Shaping a minibinder against an archaeal Roadblock/LAMTOR2 protein

The starting design is an 87-residue minibinder that lays its first strand alongside a strand of its target, an archaeal Roadblock/LAMTOR2 domain-containing protein. All structures here, and all verdicts on whether binding rises, falls or holds, are computed rather than measured.

Target sequence: MEEFIVSDLTRVSGIINAALVDEEGFVLFEAKENLEQSDIISKIADLIRTKDKFSRITVTSEKAILIVEQLDVGHRLVTWCEHSCNLGMIRKSLENASLRLNEYLINKI

Starting binder sequence: SRYVLRRLRITVEDPDEDPDAPRVVRMLLPPGARVLSARVDPDDPNTVNALLRVPKDADPDAIFAAQITKGDEPTVEGPGATAPVAQ

The predicted pose of the binder on its target:
């Protein structure tokens, strides 16, 4: 179920990669539109395994936008987006995905 | 020059945050990279604008590795460097 939620995100225009990451930084599932981008999520997963508290981190650069959403059970939803994307639409899609992931992950534990 | 300049905007949202608490932005940078400046955006107190010097041969995606900590002072972490955040 969580795999389908994450995979559906890559169908949103502007989202290149999406991944579900646990609190220790391990990638539980990753969906890609382009295989070339797999190293980016792994590098980010290594950094976000710390216990820092946040609800959302957005890093915007000249090349791309990274969005990290904190989920309720300590998991994180990481997305890699095109710089020219419609950020409002992407944020709405991420809000829906996070809600569904939180419901599923809480009930699964 | 063996370096390029890169600009980053780092926005941190925390639903329980104290609006008066300082922001700490930590970044894991590729080897040889430095933070030249990091300032809170004048129009958005949740955003830090950072200017980096990055080696031309560094992985351009590696500079997205950021760690944000709610705290009073910036910290430096190796092997990457973190930038202090001006309030």
């Amino acid at each position: 179920m969580e795999e389908f939620i994450v995979s559906d995100l890559t169908r949103v225009s502007g989202i290149i990669n999406a991944a579900l990451v646990d609190e220790e930084g391990f990638v539980l599932f990753e969906a890609k539109e382009n295989l070339e981008q797999s190293d980016i999520i792994s590098k980010i997963a290594d950094l976000i395994r710390t216990k820092d508290k946040f609800s959302r981190i957005t890093v915007t650069s000249e090349k791309a936008i990274l969005i990290v959403e904190q989920l309720d059970v300590g998991h994180r939803l990481v997305t890699w987006c095109e710089h020219s994307c419609n950020l409002g639409m992407i944020r709405k899609s991420l809000e829906n995905a996070s809600l569904r992931l939180n419901e599923y992950l809480i009930n699964k534990i | 020059s063996r370096y390029v300049l890169r600009r980053l905007r780092i926005t941190v949202e925390d639903p329980d945050e104290d609006p008066d608490a300082p922001r700490v932005v930590r970044m894991l940078l590729p080897p040889g990279a430095r933070v030249l400046s990091a300032r809170v955006d004048p129009d958005d107190p949740n955003t830090v604008n950072a200017l980096l010097r990055v080696p031309k041969d560094a992985d351009p995606d590696a500079i997205f590795a950021a760690q944000i900590t709610k705290g009073d002072e910036p910290t430096v972490e190796g092997p990457g460097a973190t930038a202090p955040v001006a309030q």

Binder Arg9, Thr11 and Glu13 pair through their backbones with the target strand running from Ser55 to Thr60. Binder Phe64 rests on a largely hydrophobic patch formed by target Val59, Ser61, Ala64, Leu66 and Trp80. Binder Asp16 and Asp59 form salt bridges with target Lys53 and Lys43, respectively. Each trial is compared with the baseline, the best design so far, and only substitutions from an improving trial are carried forward.

1. Q: Claim: p.Arg9Lys, p.Glu13Tyr and p.Phe64Asn together give a better predicted binder. Agree or disagree? A: Disagree; it is predicted to bind worse. The variant cannot be placed reliably on the target. Losing the Glu13 salt bridge to target Arg56, or the Phe64 ring on the hydrophobic patch, could be responsible, but neither is tested alone.

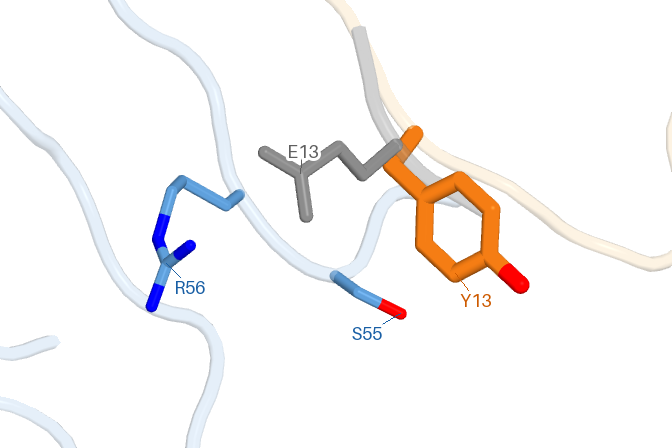
Binder p.Glu13Tyr near target Ser55 and Arg56, with the old side chain gray, the new one orange and target residues blue. Each close-up shows one of several predicted models, with close polar atoms joined by dashes; the discussion ignores those that don't recur across predictions.

2. Q: I need a binder at least as good as the baseline. Is p.Asp61Glu predicted to clear that bar? A: Yes, it roughly matches it. The longer loop side chain still touches target Ile40 and also reaches Trp80, to no evident benefit. The binder keeps Asp61.

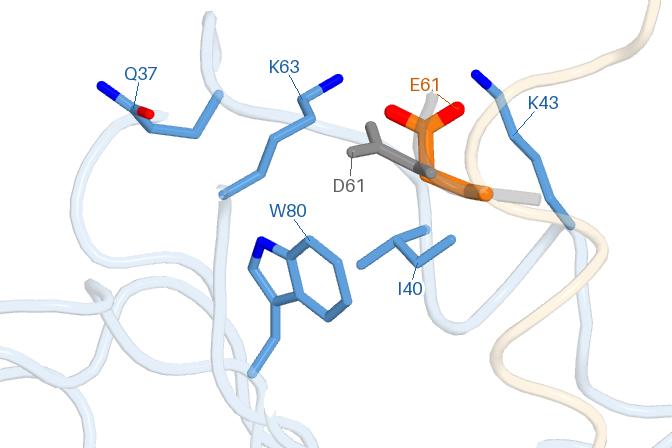
Binder p.Asp61Glu with target Ile40, Lys43 and Trp80.

3. Q: Would p.Val12Ile be expected to mature affinity? A: No, predicted affinity stays about flat. Either branched side chain on the binder's first strand lies against target Ile57, so the extra carbon seems to add little. Val12 stays.

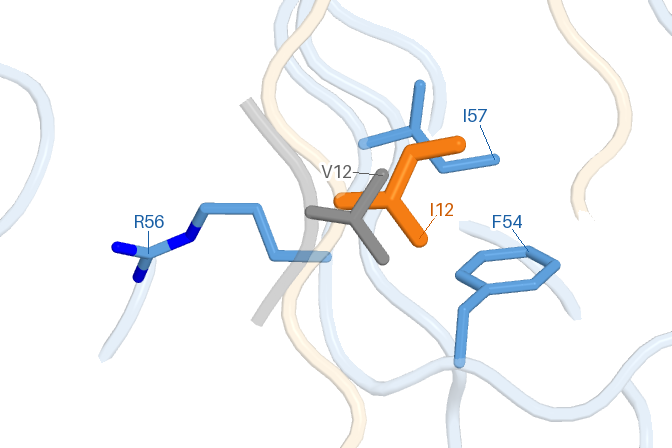
Binder p.Val12Ile with target Phe54, Arg56 and Ile57.

4. Q: Does p.Ala65Lys hurt or help modelled binding? A: It hurts greatly. Binder Ala65, in a loop, has no lasting target contact, and the lysine variant has no trustworthy placement. A long, positive side chain may fit poorly here, though there are no contacts to confirm it.

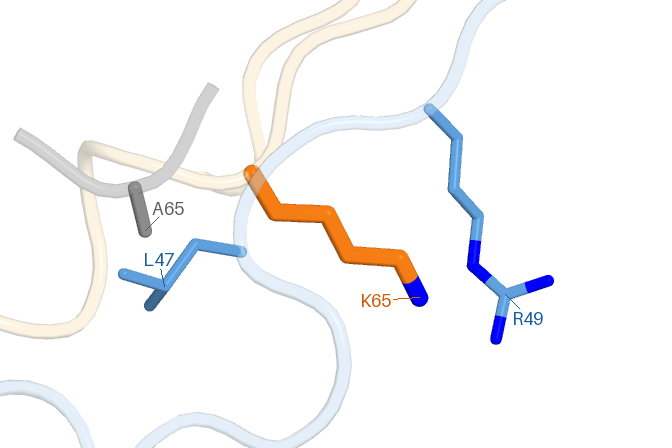
Binder p.Ala65Lys with target Leu47 and Arg49.

5. Q: Claim: p.Asp14Leu, p.Ala65Asn and p.Ala66Ile together improve predicted binding. Agree or disagree? A: Agree, by a wide margin, and all three enter the baseline. Binder Asn65 nestles against Lys43, Ile44 and Asp46 of a target helix, hydrogen-bonding to Asp46 and to the backbone of Ala45, Asp46 and Leu47. Binder Ile66 makes a backbone hydrogen bond with target Leu47 and leans on Val59, both of which alanine only grazed. Binder Leu14 touches target Phe54 more lightly than aspartate did, while neighbouring Pro15 settles against target Lys53 and Phe54. The helix contacts are a plausible source of the gain, but this trial cannot divide the credit.

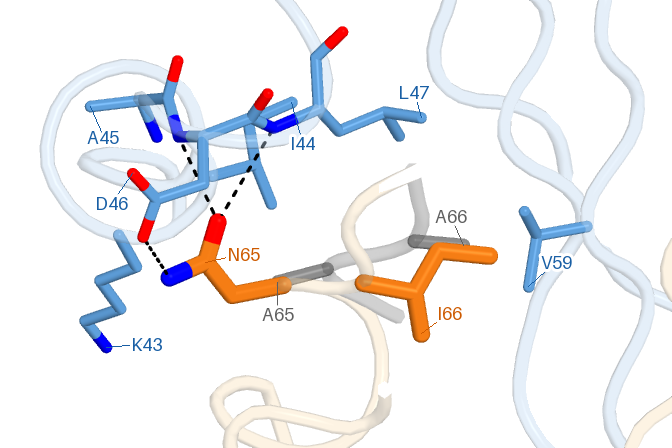
Binder p.Ala65Asn and p.Ala66Ile with target Lys43 through Leu47 and Val59.

6. Q: Is p.Val40Lys predicted to bind at least as well as the baseline? A: Yes, it surpasses it and is carried forward. Neither residue at this position in the binder's third strand holds a target contact, and binder Lys70 stops resting against target Asp52. The contacts do not explain the gain.

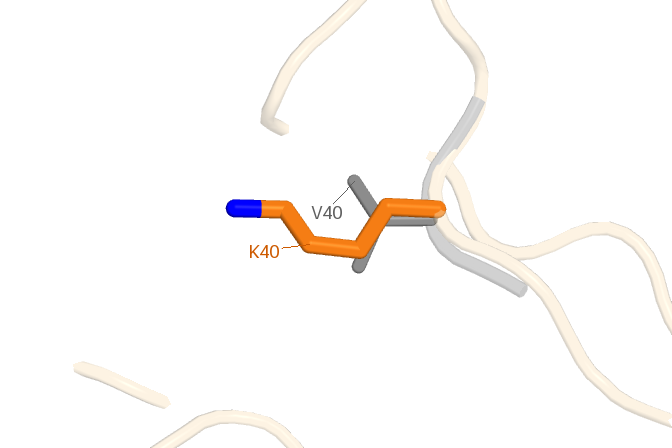
Binder p.Val40Lys, with no target residue near enough to draw.

7. Q: Would p.Leu28Asp count as affinity-maturing in the predictions? A: No, it sharply erodes computed affinity. Binder Leu28 lies against target Asp46, whereas aspartate loses that contact, perhaps because the two acids repel. Binder Asp61 also loses its hydrogen bond to target Ser38 and its salt bridge to Lys43.

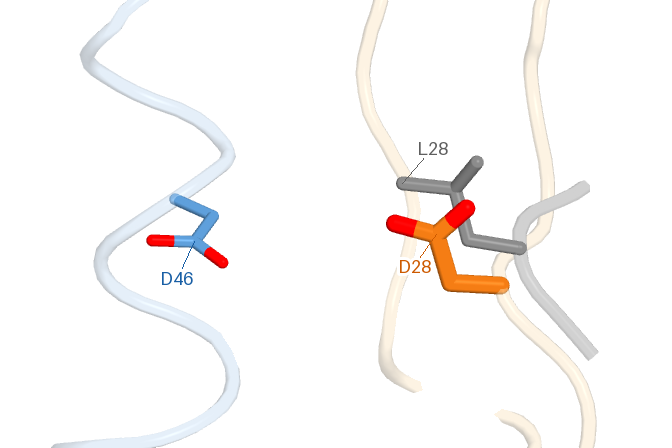
Binder p.Leu28Asp with target Asp46.

8. Q: Do p.Leu8Ile, p.Ile10Met and p.Glu13Leu together hurt or help predicted binding? A: They hurt badly. In the baseline, binder Leu8 and Ile10 meet target Val59, and binder Glu13 pairs its charge with target Arg56. Leucine cannot make that salt bridge, but the variant's position on the target is too uncertain to show which substitution matters.

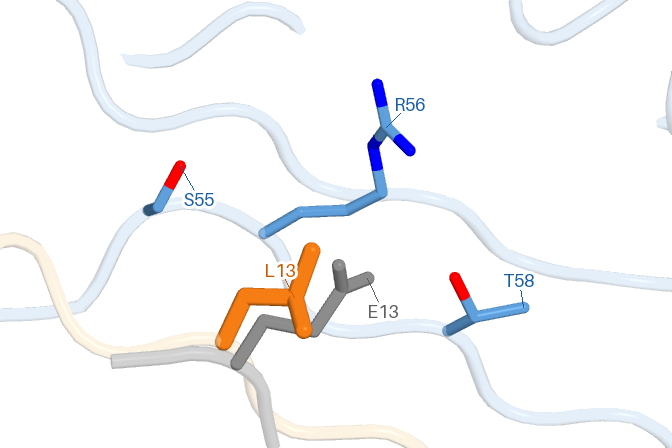
Binder p.Glu13Leu with target Ser55, Arg56 and Thr58.

9. Q: Claim: p.Met27Leu makes a better predicted binder than the baseline. Agree or disagree? A: Disagree; it is about equal. Both side chains are hydrophobic, and neither steadily engages the target from the binder's second strand. Met27 remains.

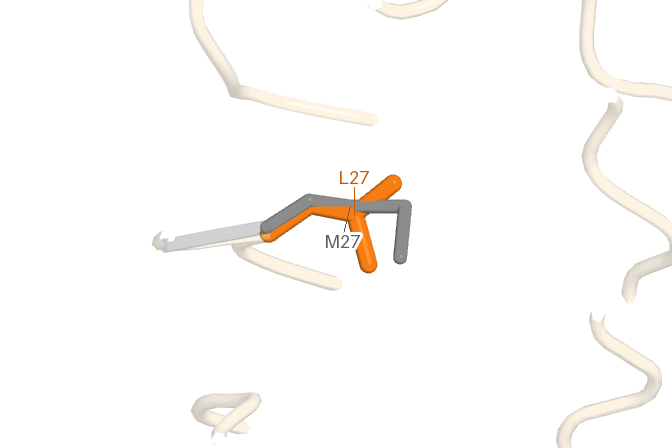
Binder p.Met27Leu, with no target residue within drawing range.

10. Q: The bar is the baseline's predicted binding. Does p.Asn65Ser clear it? A: No, it falls far short. Serine still touches and hydrogen-bonds to target Asp46, but gives up the bonds to the target backbone and the contacts with Lys43 and Ile44. A short hydroxyl apparently cannot replace an amide that reaches further and offers more hydrogen bonds.

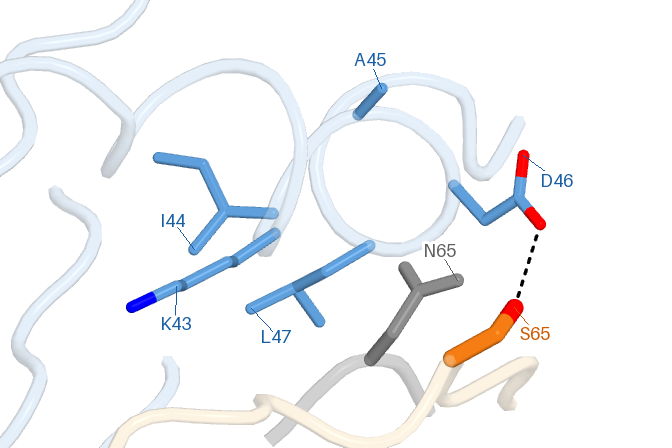
Binder p.Asn65Ser with target Lys43 through Leu47.

11. Q: Would p.Leu14Asn be expected to mature affinity? A: No, it erodes predicted affinity. Binder Leu14 now rests on target Phe54. Asparagine also touches that ring and adds a hydrogen bond to the backbone of target Lys53, but binder Pro15 loses its hold on both residues. The salt bridge to target Lys53 passes from binder Glu17 to Asp16. The loop's nonpolar packing may be worth more than the added bond.

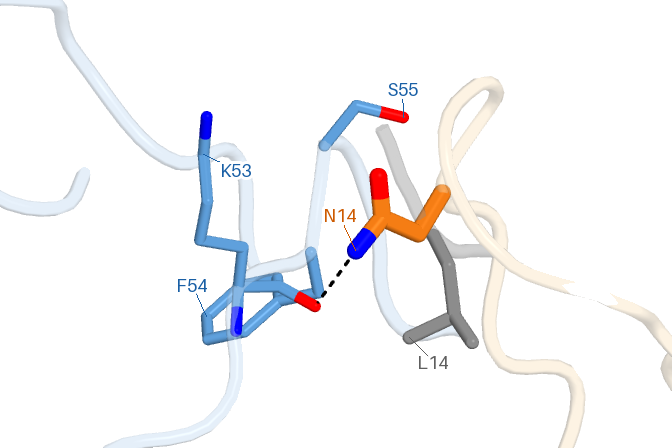
Binder p.Leu14Asn with target Lys53, Phe54 and Ser55.

12. Q: Does p.Val25Ile hurt or help computed binding? A: It helps, and Ile25 joins the baseline. This position in the binder's second strand has no persistent target contact before or after. Better packing within the binder is possible, but the interface offers no explanation.

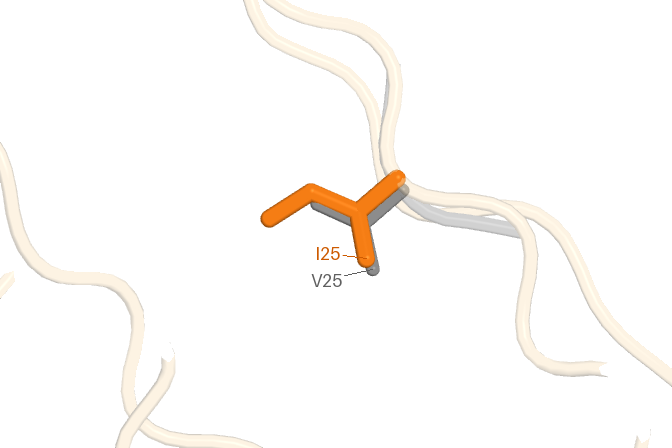
Binder p.Val25Ile, with no target residue close enough to show.

13. Q: Claim: p.Asn65Leu improves on the baseline's modelled binding. Agree or disagree? A: Disagree; it is predicted to bind far worse. Leucine contacts target Ile44 and Leu47 but makes none of asparagine's hydrogen bonds, and binder Ile66 loses its backbone bond to target Leu47. Since the two side chains are similar in shape, the amide's polarity probably matters.

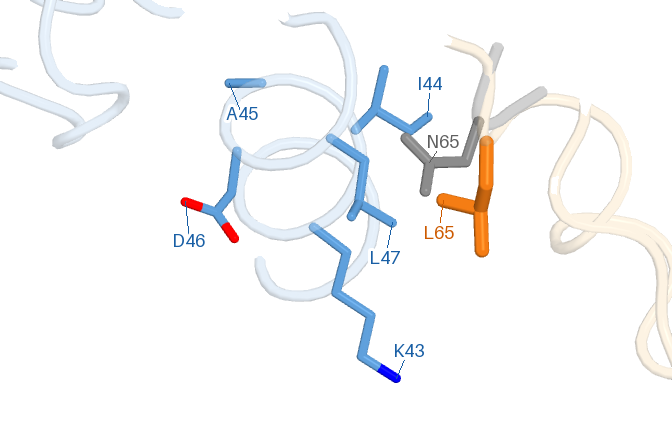
Binder p.Asn65Leu with target Lys43 through Leu47.

14. Q: I need predicted binding no weaker than the baseline's. Does p.Asp59Gln deliver it? A: No, it misses by a long way. Binder Asp59 lies against target Lys43 in a salt bridge, while neutral glutamine merely brushes target Glu36. Binder Asp61 loses its own bridge to that lysine too, suggesting that charge pairing anchors this loop.

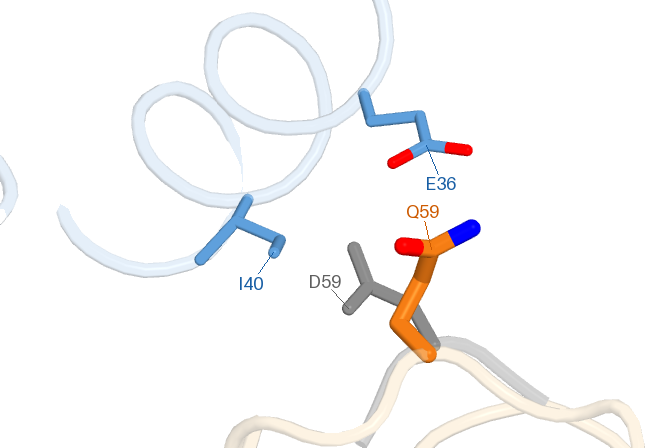
Binder p.Asp59Gln with target Glu36 and Ile40, the old binder overlaid on the new pose.

15. Q: Would p.Leu14Gln, p.Asp59Pro and p.Lys70Tyr together mature predicted affinity? A: No, they erode it severely. Binder Gln14 only skims target Phe54, binder Pro59 abandons the salt bridge to target Lys43, and binder Tyr70 loses the backbone hydrogen bond to target Asp52. The missing acid echoes trial 14, although any of the three could contribute.

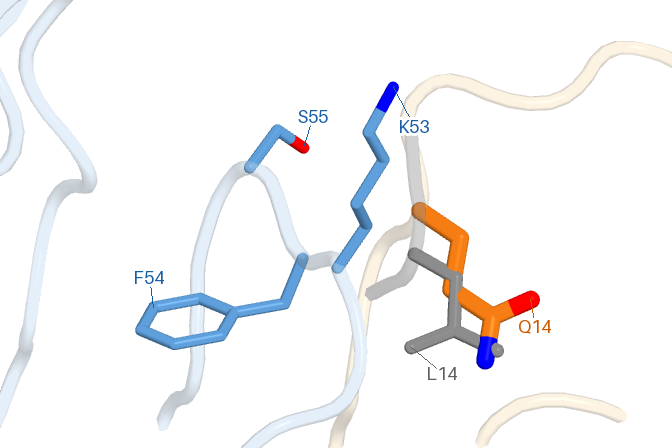
Binder p.Leu14Gln with target Lys53, Phe54 and Ser55.

16. Q: Do p.Ile10Gly, p.Asn65Trp and p.Ile66Met together hurt or help modelled binding? A: They hurt greatly. The binder shifts on the target, and its Trp65 trades the helix hydrogen bonds for hydrophobic contact with target Ile44, Ile57, Val59, Leu66 and Val68. Binder Met66 loses the backbone bond to target Leu47, while binder position 10 makes only glancing contact either way. The new packing apparently fails to repay these losses, though no substitution can be singled out.

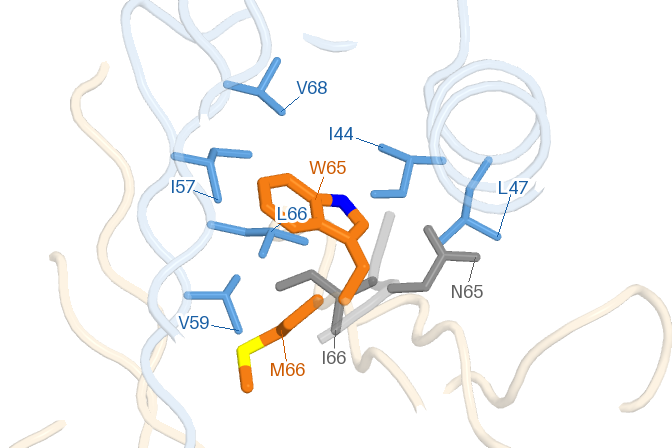
Binder p.Asn65Trp and p.Ile66Met with target Ile44, Leu47, Ile57 and Val59, the old binder overlaid on the new pose.

17. Q: Claim: p.Ile66Val is a better predicted binder than the baseline. Agree or disagree? A: Disagree; the two are about level. Valine keeps the backbone bond and packing with target Leu47. It lets go of target Val59, which binder Ile10 picks up, and binder Asn65 loses its bond to target Ala45. Holding target Leu47 may be this position's main job. Ile66 stays.

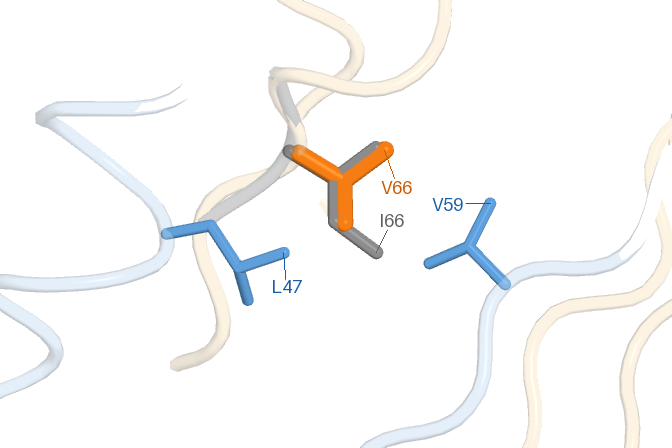
Binder p.Ile66Val with target Leu47 and Val59.

18. Q: Does p.Lys70Arg meet the bar set by the baseline's predicted binding? A: Yes, it about matches it. Both residues hydrogen-bond through their backbone to target Asp52, and arginine's added packing there brings no clear advantage. The binder retains Lys70.

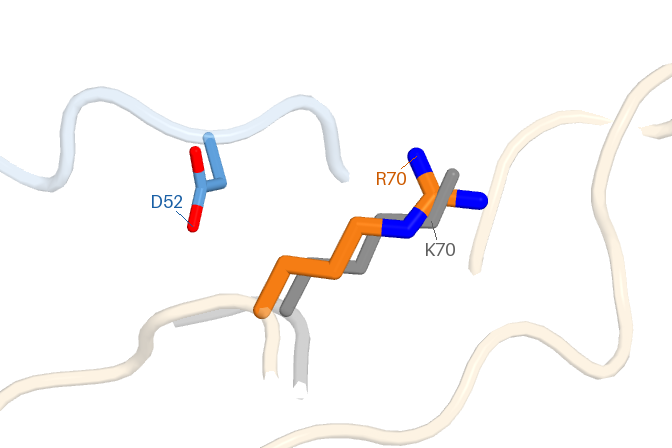
Binder p.Lys70Arg with target Asp52.

The best design is the one from trial 12, carrying p.Asp14Leu, p.Val25Ile, p.Val40Lys, p.Ala65Asn and p.Ala66Ile. It is predicted to bind far better than the start, and its interface is modelled with confidence.

Final binder sequence: SRYVLRRLRITVELPDEDPDAPRVIRMLLPPGARVLSARKDPDDPNTVNALLRVPKDADPDAIFNIQITKGDEPTVEGPGATAPVAQ

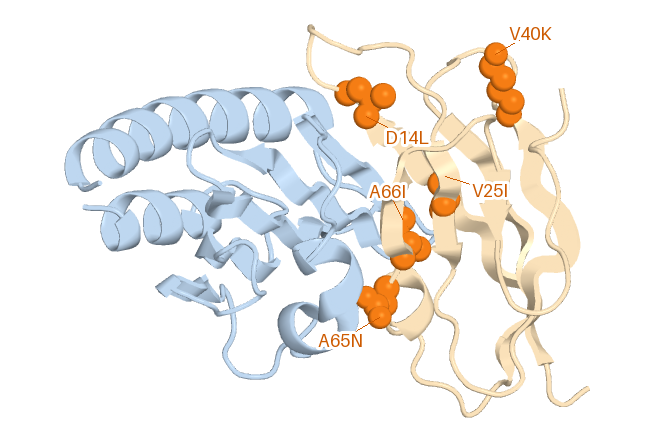
The whole final complex, with the target pale blue, the binder pale orange and side chains that differ from the start as orange spheres.

The predictions favor a binder that grips both the target's strand and its nearby helix. Along the strand, binder positions 9, 11 and 13 supply backbone pairing, with an acid at 13 facing target Arg56. Binder Leu8, Val12 and Phe64 cover the hydrophobic surface around target Ile57, Val59 and Trp80. Positions 8, 13 and 64 are changed only in combinations, so their individual needs remain inferences.

At the helix, the clearest preference is for asparagine at binder position 65, where serine, leucine and lysine each fare much worse than their baselines. Position 66 accepts isoleucine or valine against target Leu47. The predictions also favor acids at binder positions 59 and 61 near target Lys43, leucine at 28 beside target Asp46, and leucine over asparagine at 14 beside target Phe54. Binder Ile25 and Lys40 improve predicted binding without steady target contact.

The changes to avoid are neutralizing binder position 59, putting an acid at 28, and trading the hydrogen bonds at 65 for hydrophobic bulk.